# Substitutions in a nanobody directed at the molybdopterin synthase sulfur carrier subunit

Target sequence: MTVRYFAAARAAAGVEHETVNLQPGATVADLVDTLRARGAALSAVLARCSYLRDGVAVRDTRTPLGDGQTVDVLPPFAGG

Starting nanobody, numbered sequentially along the chain: QVQLVESGGGLVQPGGSLRLSCAASGSIFTFLGMGWYRQAPGEQRESVASMDLLGDTFYADSVKGRFTISRDNAKNTVALQMNSLKPEDTAVYYCHALLRSGSVINDYWGQGTQVTVSS

Co-folded model of the target and the binder:
């Protein structure tokens, strides 16, 4: 699956996008936990982000993820 | 060319109120995240208020209880209601927003609007 980073999340991640492999049945929450474990800067930004799954707002992070889906990481603040 | 345009700034007495508005010029856009920032002369730009895609809000401690960020989806605008204004609120206020048009997502800054709080 693909993760795309915007604004402050892009700055904290150091990349505009990446491919992440998750186990079958993984959720948006599982993805976020995986990303937060990568570093303190990204973890701090992710604490305040909202998400899109294939362009649709994620209101409940228990939302399941499938192969080939895209998650957009949307902080409510500017980067930098 | 996409531009965010702030309005509603001006001169107001201490204790007064102002309502700032931020609109995207051009095509139809969806706000995915937004924030208000301010900068006084000789100081760094600071975050004032922000709202995420789900509507959750965040405020600087200096403005909590006095300022309210809101979004009007019908008008596709973002507003900052500023009550109980103080001289230290004097600054240029900037809108920042993460906008979606189709499959494209980018963030943008406005050009700023002056707010002056003086007796």

Every structure and every effect on binding described here was computed, not measured.

## Leucine 53 to methionine

In the starting design, the first template, Leu53 of CDR2 rested against target Ser50 and Ala57. One would expect the methionine variant to bind far more weakly. It could not be placed reliably on the target; perhaps the flexible chain fitted less well than branched leucine in these surroundings.

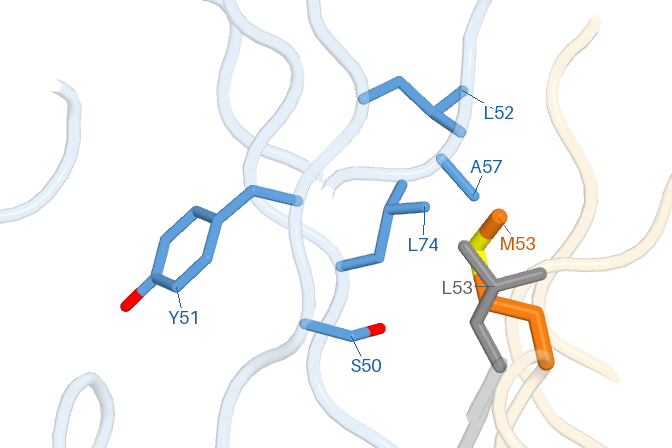
Leucine 53 to methionine, overlaid on the template's pose near target Ser50, Ala57 and Leu74, with the old side chain gray, the new one orange and target residues blue. These views use one predicted model apiece and draw its polar contacts as dashes; some don't hold up in repeat predictions, and the text doesn't count them.

## Leucine 53 to aspartate and aspartate 107 to tyrosine

Leu53 touched target Ser50 and Ala57, while Asp107 of CDR3 formed a salt bridge with target Arg10. Relative to the template, this variant was predicted to bind far worse. No dependable pose emerged. Charging a nonpolar contact and removing an ion pair could each have been costly.

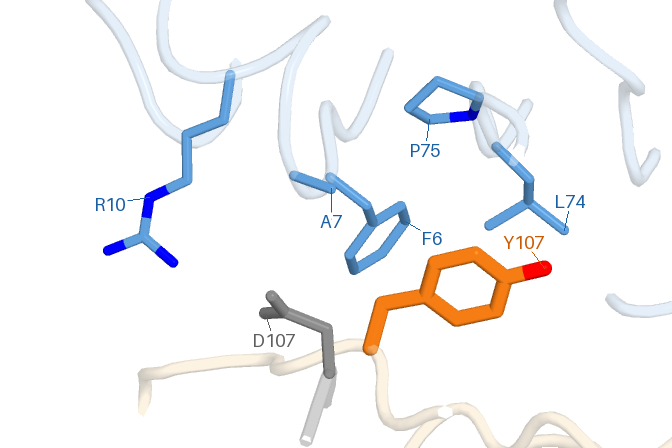
Aspartate 107 to tyrosine, with target Phe6, Ala7 and Arg10.

## Methionine 51 to leucine and histidine 96 to leucine

Met51 of CDR2 only grazed target Pro76, and His96 of CDR3 lay against target Ala78. The predicted affinity fell steeply from the template's. The binding geometry became uncertain, and neither substitution could be singled out as the cause.

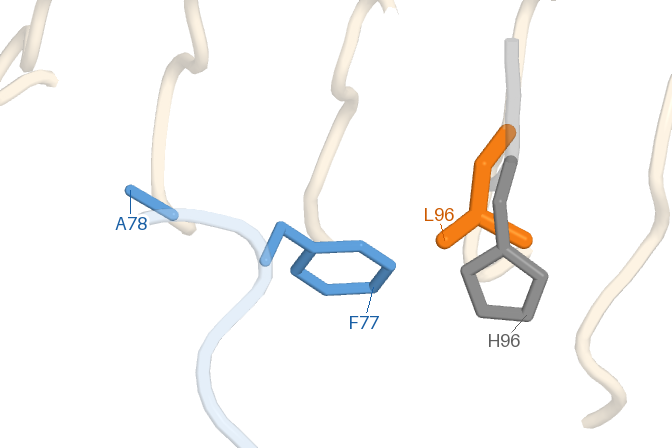
Histidine 96 to leucine, beside target Phe77 and Ala78.

## Leucine 53 to phenylalanine and arginine 100 to lysine

Leu53 met target Ser50 and Ala57, and Arg100 of CDR3 hydrogen-bonded to the backbone of target Gly55. With both substitutions, the modelled complex appeared far less stable than the template's. Its arrangement was unresolved. The ring may have been too bulky, or lysine may have kept arginine's charge without reproducing its hydrogen bond.

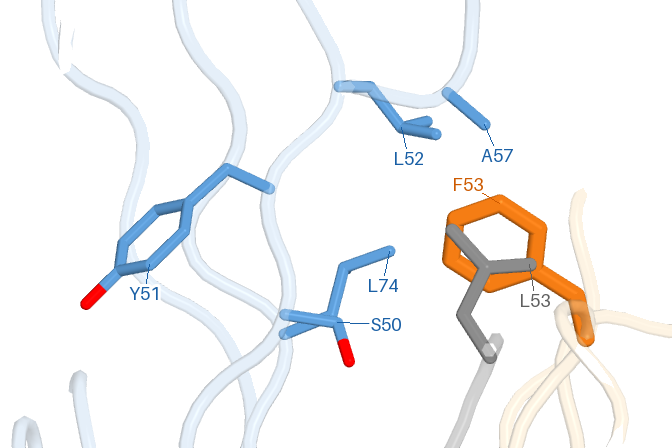
Leucine 53 to phenylalanine, near target Ser50, Leu52 and Ala57.

## Leucine 54 to aspartate and leucine 98 to phenylalanine

Leu54 of CDR2 leaned on target Arg59, and Leu98 of CDR3 on target Phe6 and Leu74. One would expect this variant to bind much more weakly than the template. No convincing pose was found. Aspartate offered a charge complementary to the arginine but sacrificed nonpolar surface, and phenylalanine may have crowded its site.

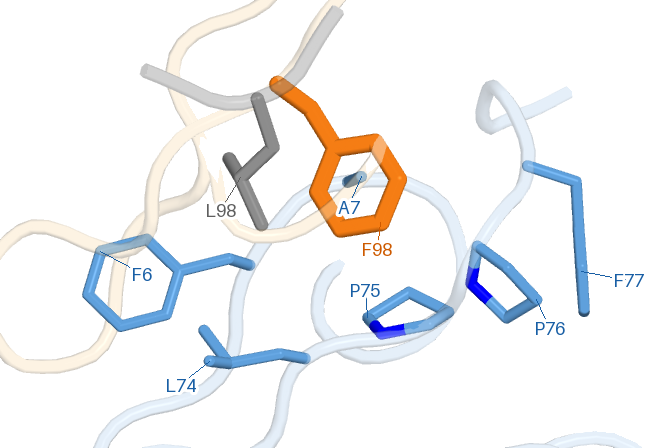
Leucine 98 to phenylalanine, overlaid on the template's pose near target Phe6 and Leu74.

## Aspartate 107 to glutamate

Asp107 was the salt-bridge partner of target Arg10. Relative to the template, the glutamate variant was predicted to bind better, and it became the new template. Glu107 gave up the salt bridge, instead touching target Ala7 and hydrogen-bonding to the backbone of target Gly79. Binder Phe58 also gained contact with target Phe77. The extra methylene presumably let the carboxylate reach the target's C-terminal tail.

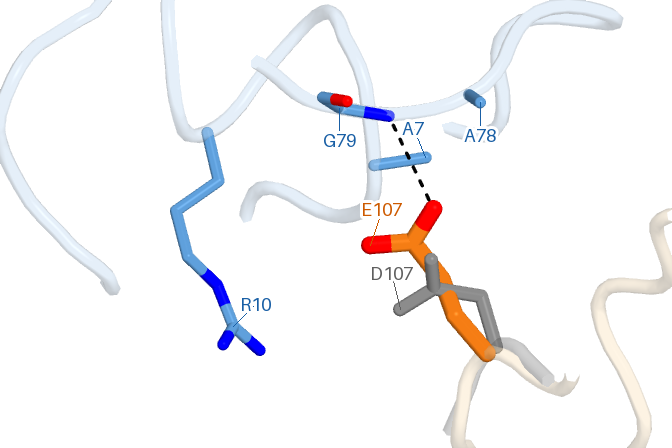
Aspartate 107 to glutamate, with target Ala7, Arg10 and Gly79.

## Methionine 34 to glutamate and leucine 54 to phenylalanine

Met34 of CDR1 brushed target Pro76, and Leu54 contacted target Arg59. The predicted affinity improved on the template's, and both substitutions were retained. Glu34 remained marginal to the interface, whereas Phe54 spread across target Ser50, Ala57, Val58 and Arg59. Binder Ser50 also reached target Phe77. The broad ring offered a plausible explanation, although neither substitution was tested alone.

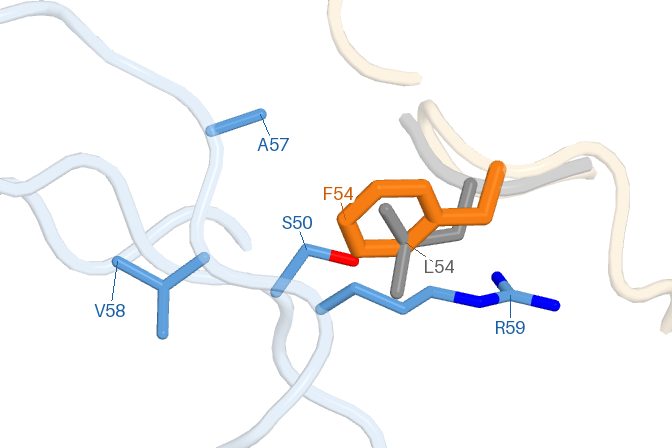
Leucine 54 to phenylalanine, with target Ser50, Ala57, Val58 and Arg59.

## Asparagine 106 to aspartate

Asn106 of CDR3 had no persistent contact with the target. With aspartate there, the modelled complex appeared more stable, and this variant became the template. Asp106 likewise stayed clear of the target, and binder Leu98 lost a contact with target Ala7. The contacts did not explain the gain.

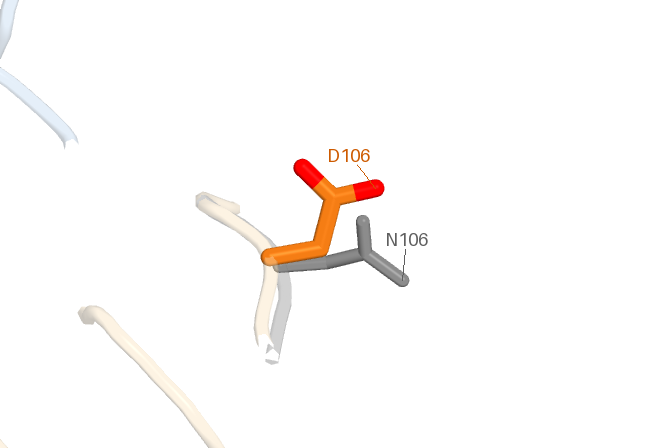
Asparagine 106 to aspartate, with no target residue close enough to be drawn.

## Phenylalanine 58 to serine and histidine 96 to leucine

Phe58 of CDR2 lay against target Arg48, Pro76 and Phe77, and His96 against target Ala78. One would expect this variant to bind far more weakly than the template. Its position on the target was indeterminate. Removing the ring probably cost considerable packing, but Leu96 had now appeared in two unfavorable pairs and may have contributed.

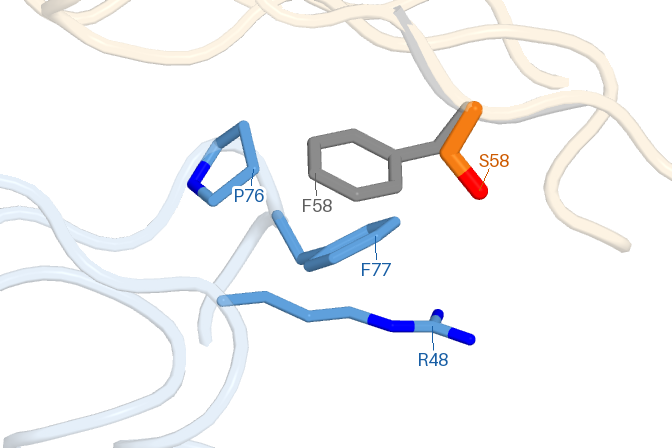
Phenylalanine 58 to serine, overlaid on the template's pose near target Arg48, Pro76 and Phe77.

## Phenylalanine 54 to glutamate and glutamate 107 to aspartate

Phe54 covered target Ser50, Ala57, Val58 and Arg59, while Glu107 engaged target Ala7 and Gly79. Relative to the template, this variant was expected to bind much worse. It yielded no trustworthy pose. Shortening residue 107 reversed an earlier gain, and an acid at 54 again accompanied a predicted loss despite the nearby target arginine.

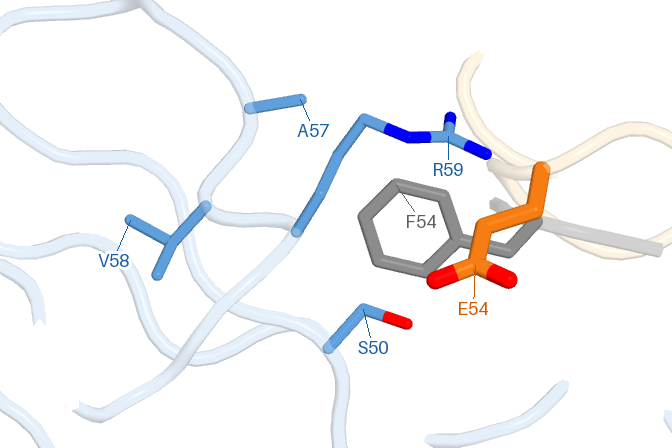
Phenylalanine 54 to glutamate, with target Ser50, Ala57, Val58 and Arg59.

## Leucine 53 to phenylalanine

Leu53 still spanned target Ser50 and Ala57. The predicted affinity of the phenylalanine variant dropped far below the template's. Phe53 kept the contact with target Ala57 but lost that with target Ser50, suggesting that a rigid ring could not settle where the aliphatic chain had.

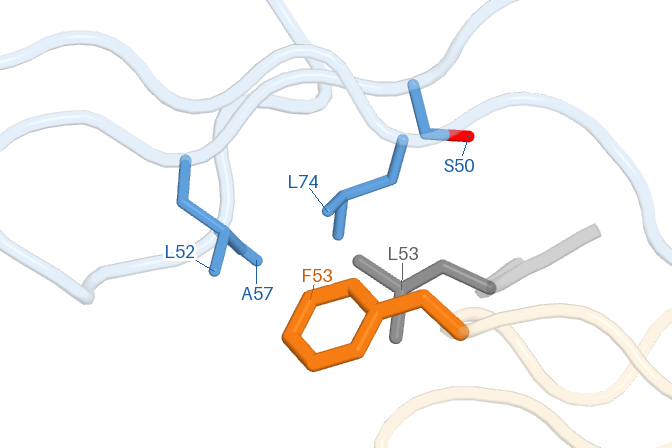
Leucine 53 to phenylalanine, with target Ser50, Leu52, Ala57 and Leu74.

## Leucine 32 to phenylalanine and leucine 53 to methionine

Leu32 of CDR1 touched target Leu74, and Leu53 touched target Ser50 and Ala57. With both substitutions, the modelled complex appeared more stable, and the pair was carried forward. Phe32 reached target Leu52 as well as Leu74, and Met53 preserved leucine's contacts, although binder Phe54 withdrew from target Ala57 and Val58.

The larger ring at 32 may have covered the hydrophobic patch more fully. Because Met53 alone had been very unfavorable in the starting design, its effect seemed to depend on Phe32 or on the intervening substitutions.

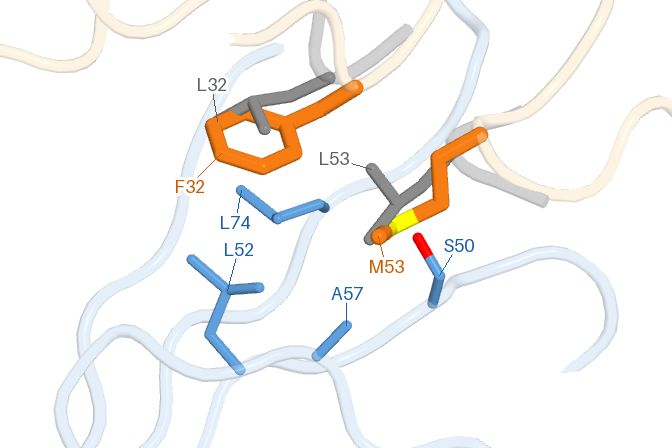
Leucine 32 to phenylalanine and leucine 53 to methionine, with target Ser50, Leu52, Ala57 and Leu74.

## Leucine 98 to valine

Leu98 sat against target Phe6 and Leu74. One would expect the valine variant to bind far more weakly than the template. Val98 kept both partners, but the nanobody shifted. Binder Ser50 lost packing against target Pro76, and binder Phe58 left target Arg48. Binder Ile105 traded target Phe6 for a backbone hydrogen bond with target Arg4, while binder Met53 and Glu107 picked up target Leu52 and Phe6, respectively. The shorter chain perhaps held its contacts only by displacing the rest of the interface.

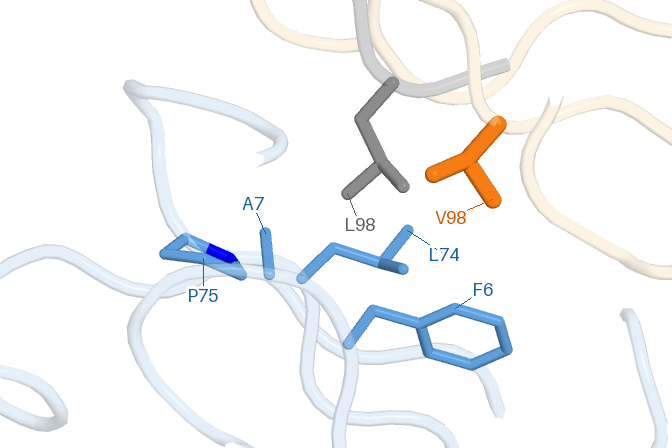
Leucine 98 to valine, near target Phe6 and Leu74.

## Phenylalanine 54 to valine and arginine 100 to valine

Phe54 rested on target Arg59, and Arg100 bonded to the backbone of target Gly55. Relative to the template, this variant was predicted to bind far worse. No well-defined complex was obtained. Valine could supply neither the ring's flat surface nor arginine's side-chain hydrogen bonding.

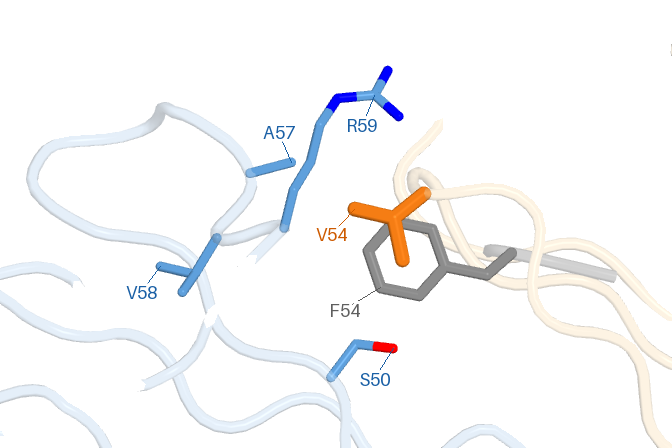
Phenylalanine 54 to valine, near target Ala57, Val58 and Arg59.

## Arginine 100 to valine

Arg100 supplied the hydrogen bond to target Gly55. The predicted affinity of the valine variant declined from the template's. Val100 made no lasting contact, and new packing of binder Met53 on target Leu52 and binder Phe54 on target Ala57 apparently did not compensate. The loss was milder than in the preceding variant, implying that Val54 had added a penalty there.

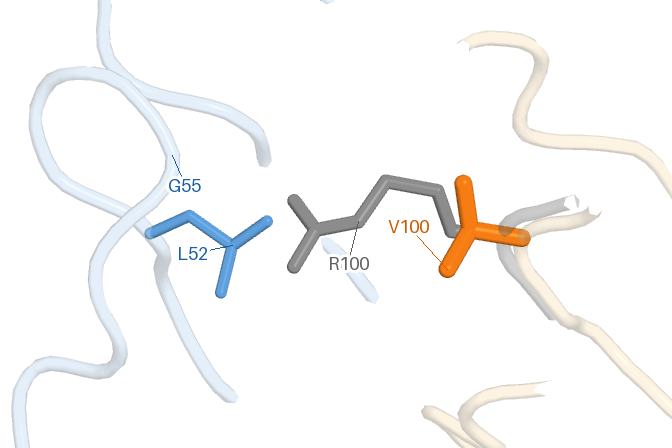
Arginine 100 to valine, with target Leu52 and Gly55.

## Glutamate 107 to phenylalanine

Glu107 touched target Ala7 and bonded to the backbone of target Gly79. With phenylalanine there, the modelled complex appeared far less stable than the template's. The ring contacted target Ala7, Pro75 and Phe77, but the hydrogen bond vanished and the nanobody moved. Binder Ser50 lost its hold on target Pro76, and binder Tyr37 its packing against target Ala78. New backbone hydrogen bonds, linking binder Ser47 to target Gly79 and binder Phe54 to target Arg59, seemingly could not offset the disturbed grip on the tail.

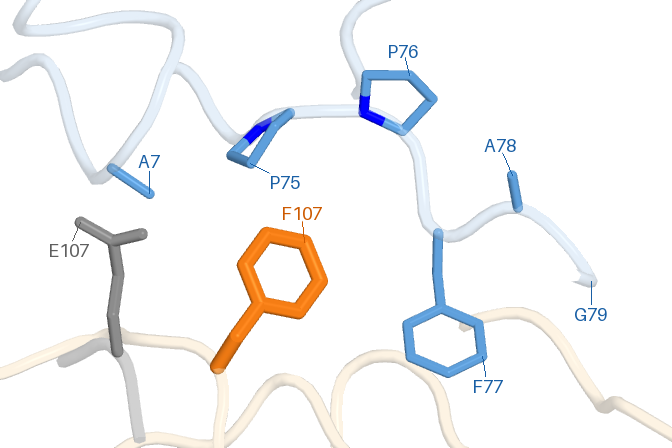
Glutamate 107 to phenylalanine, with target Ala7, Pro75, Phe77 and Gly79.

## The resulting design and the target's preferences

The best design carried Phe32, Glu34, Met53, Phe54, Asp106 and Glu107. It had a confidently modelled interface and was predicted to bind far better than the starting nanobody.

Final sequence: QVQLVESGGGLVQPGGSLRLSCAASGSIFTFFGEGWYRQAPGEQRESVASMDMFGDTFYADSVKGRFTISRDNAKNTVALQMNSLKPEDTAVYYCHALLRSGSVIDEYWGQGTQVTVSS

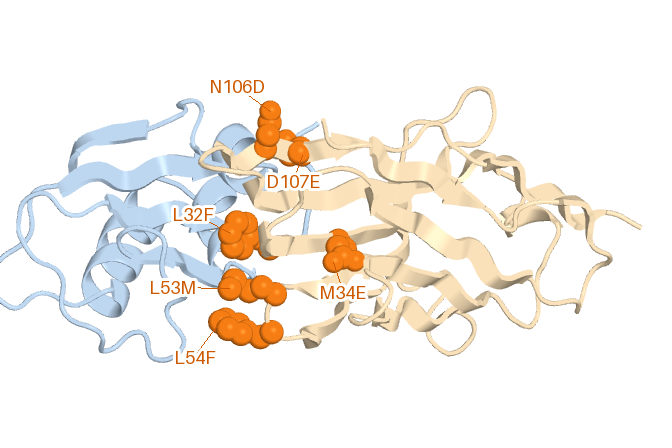
The final complex, with the target pale blue, the binder pale orange and the substituted side chains as orange spheres.

The predictions favored a binder that held the target's C-terminal tail through both hydrogen bonds and packing. Binder Ser50, Tyr37 and Glu107 bonded to the backbone of target Pro76, Ala78 and Gly79, respectively, while binder Asp52, Phe58, His96 and Trp109 lined the same stretch. At binder position 107, glutamate was preferred to both the shorter acid and phenylalanine.

Beside the tail, the favored binder presented nonpolar side chains of suitable size: leucine at 98 against target Phe6 and Leu74, isoleucine at 105 against target Phe6, and a nonaromatic chain at 53 against target Ser50 and Ala57. Phenylalanines at 32 and 54, facing the target's Leu52 and Leu74 patch and its Arg59, belonged to favorable pairs. Binder Arg100 added a useful hydrogen bond to target Gly55.

The predictions argued most directly against phenylalanine at binder position 53 or 107 and valine at 98 or 100, and supported methionine at 53 only in the later setting. Acids at 53 or 54, valine at 54, serine at 58 and leucine at 96 also warranted caution, although each was tested only alongside another substitution.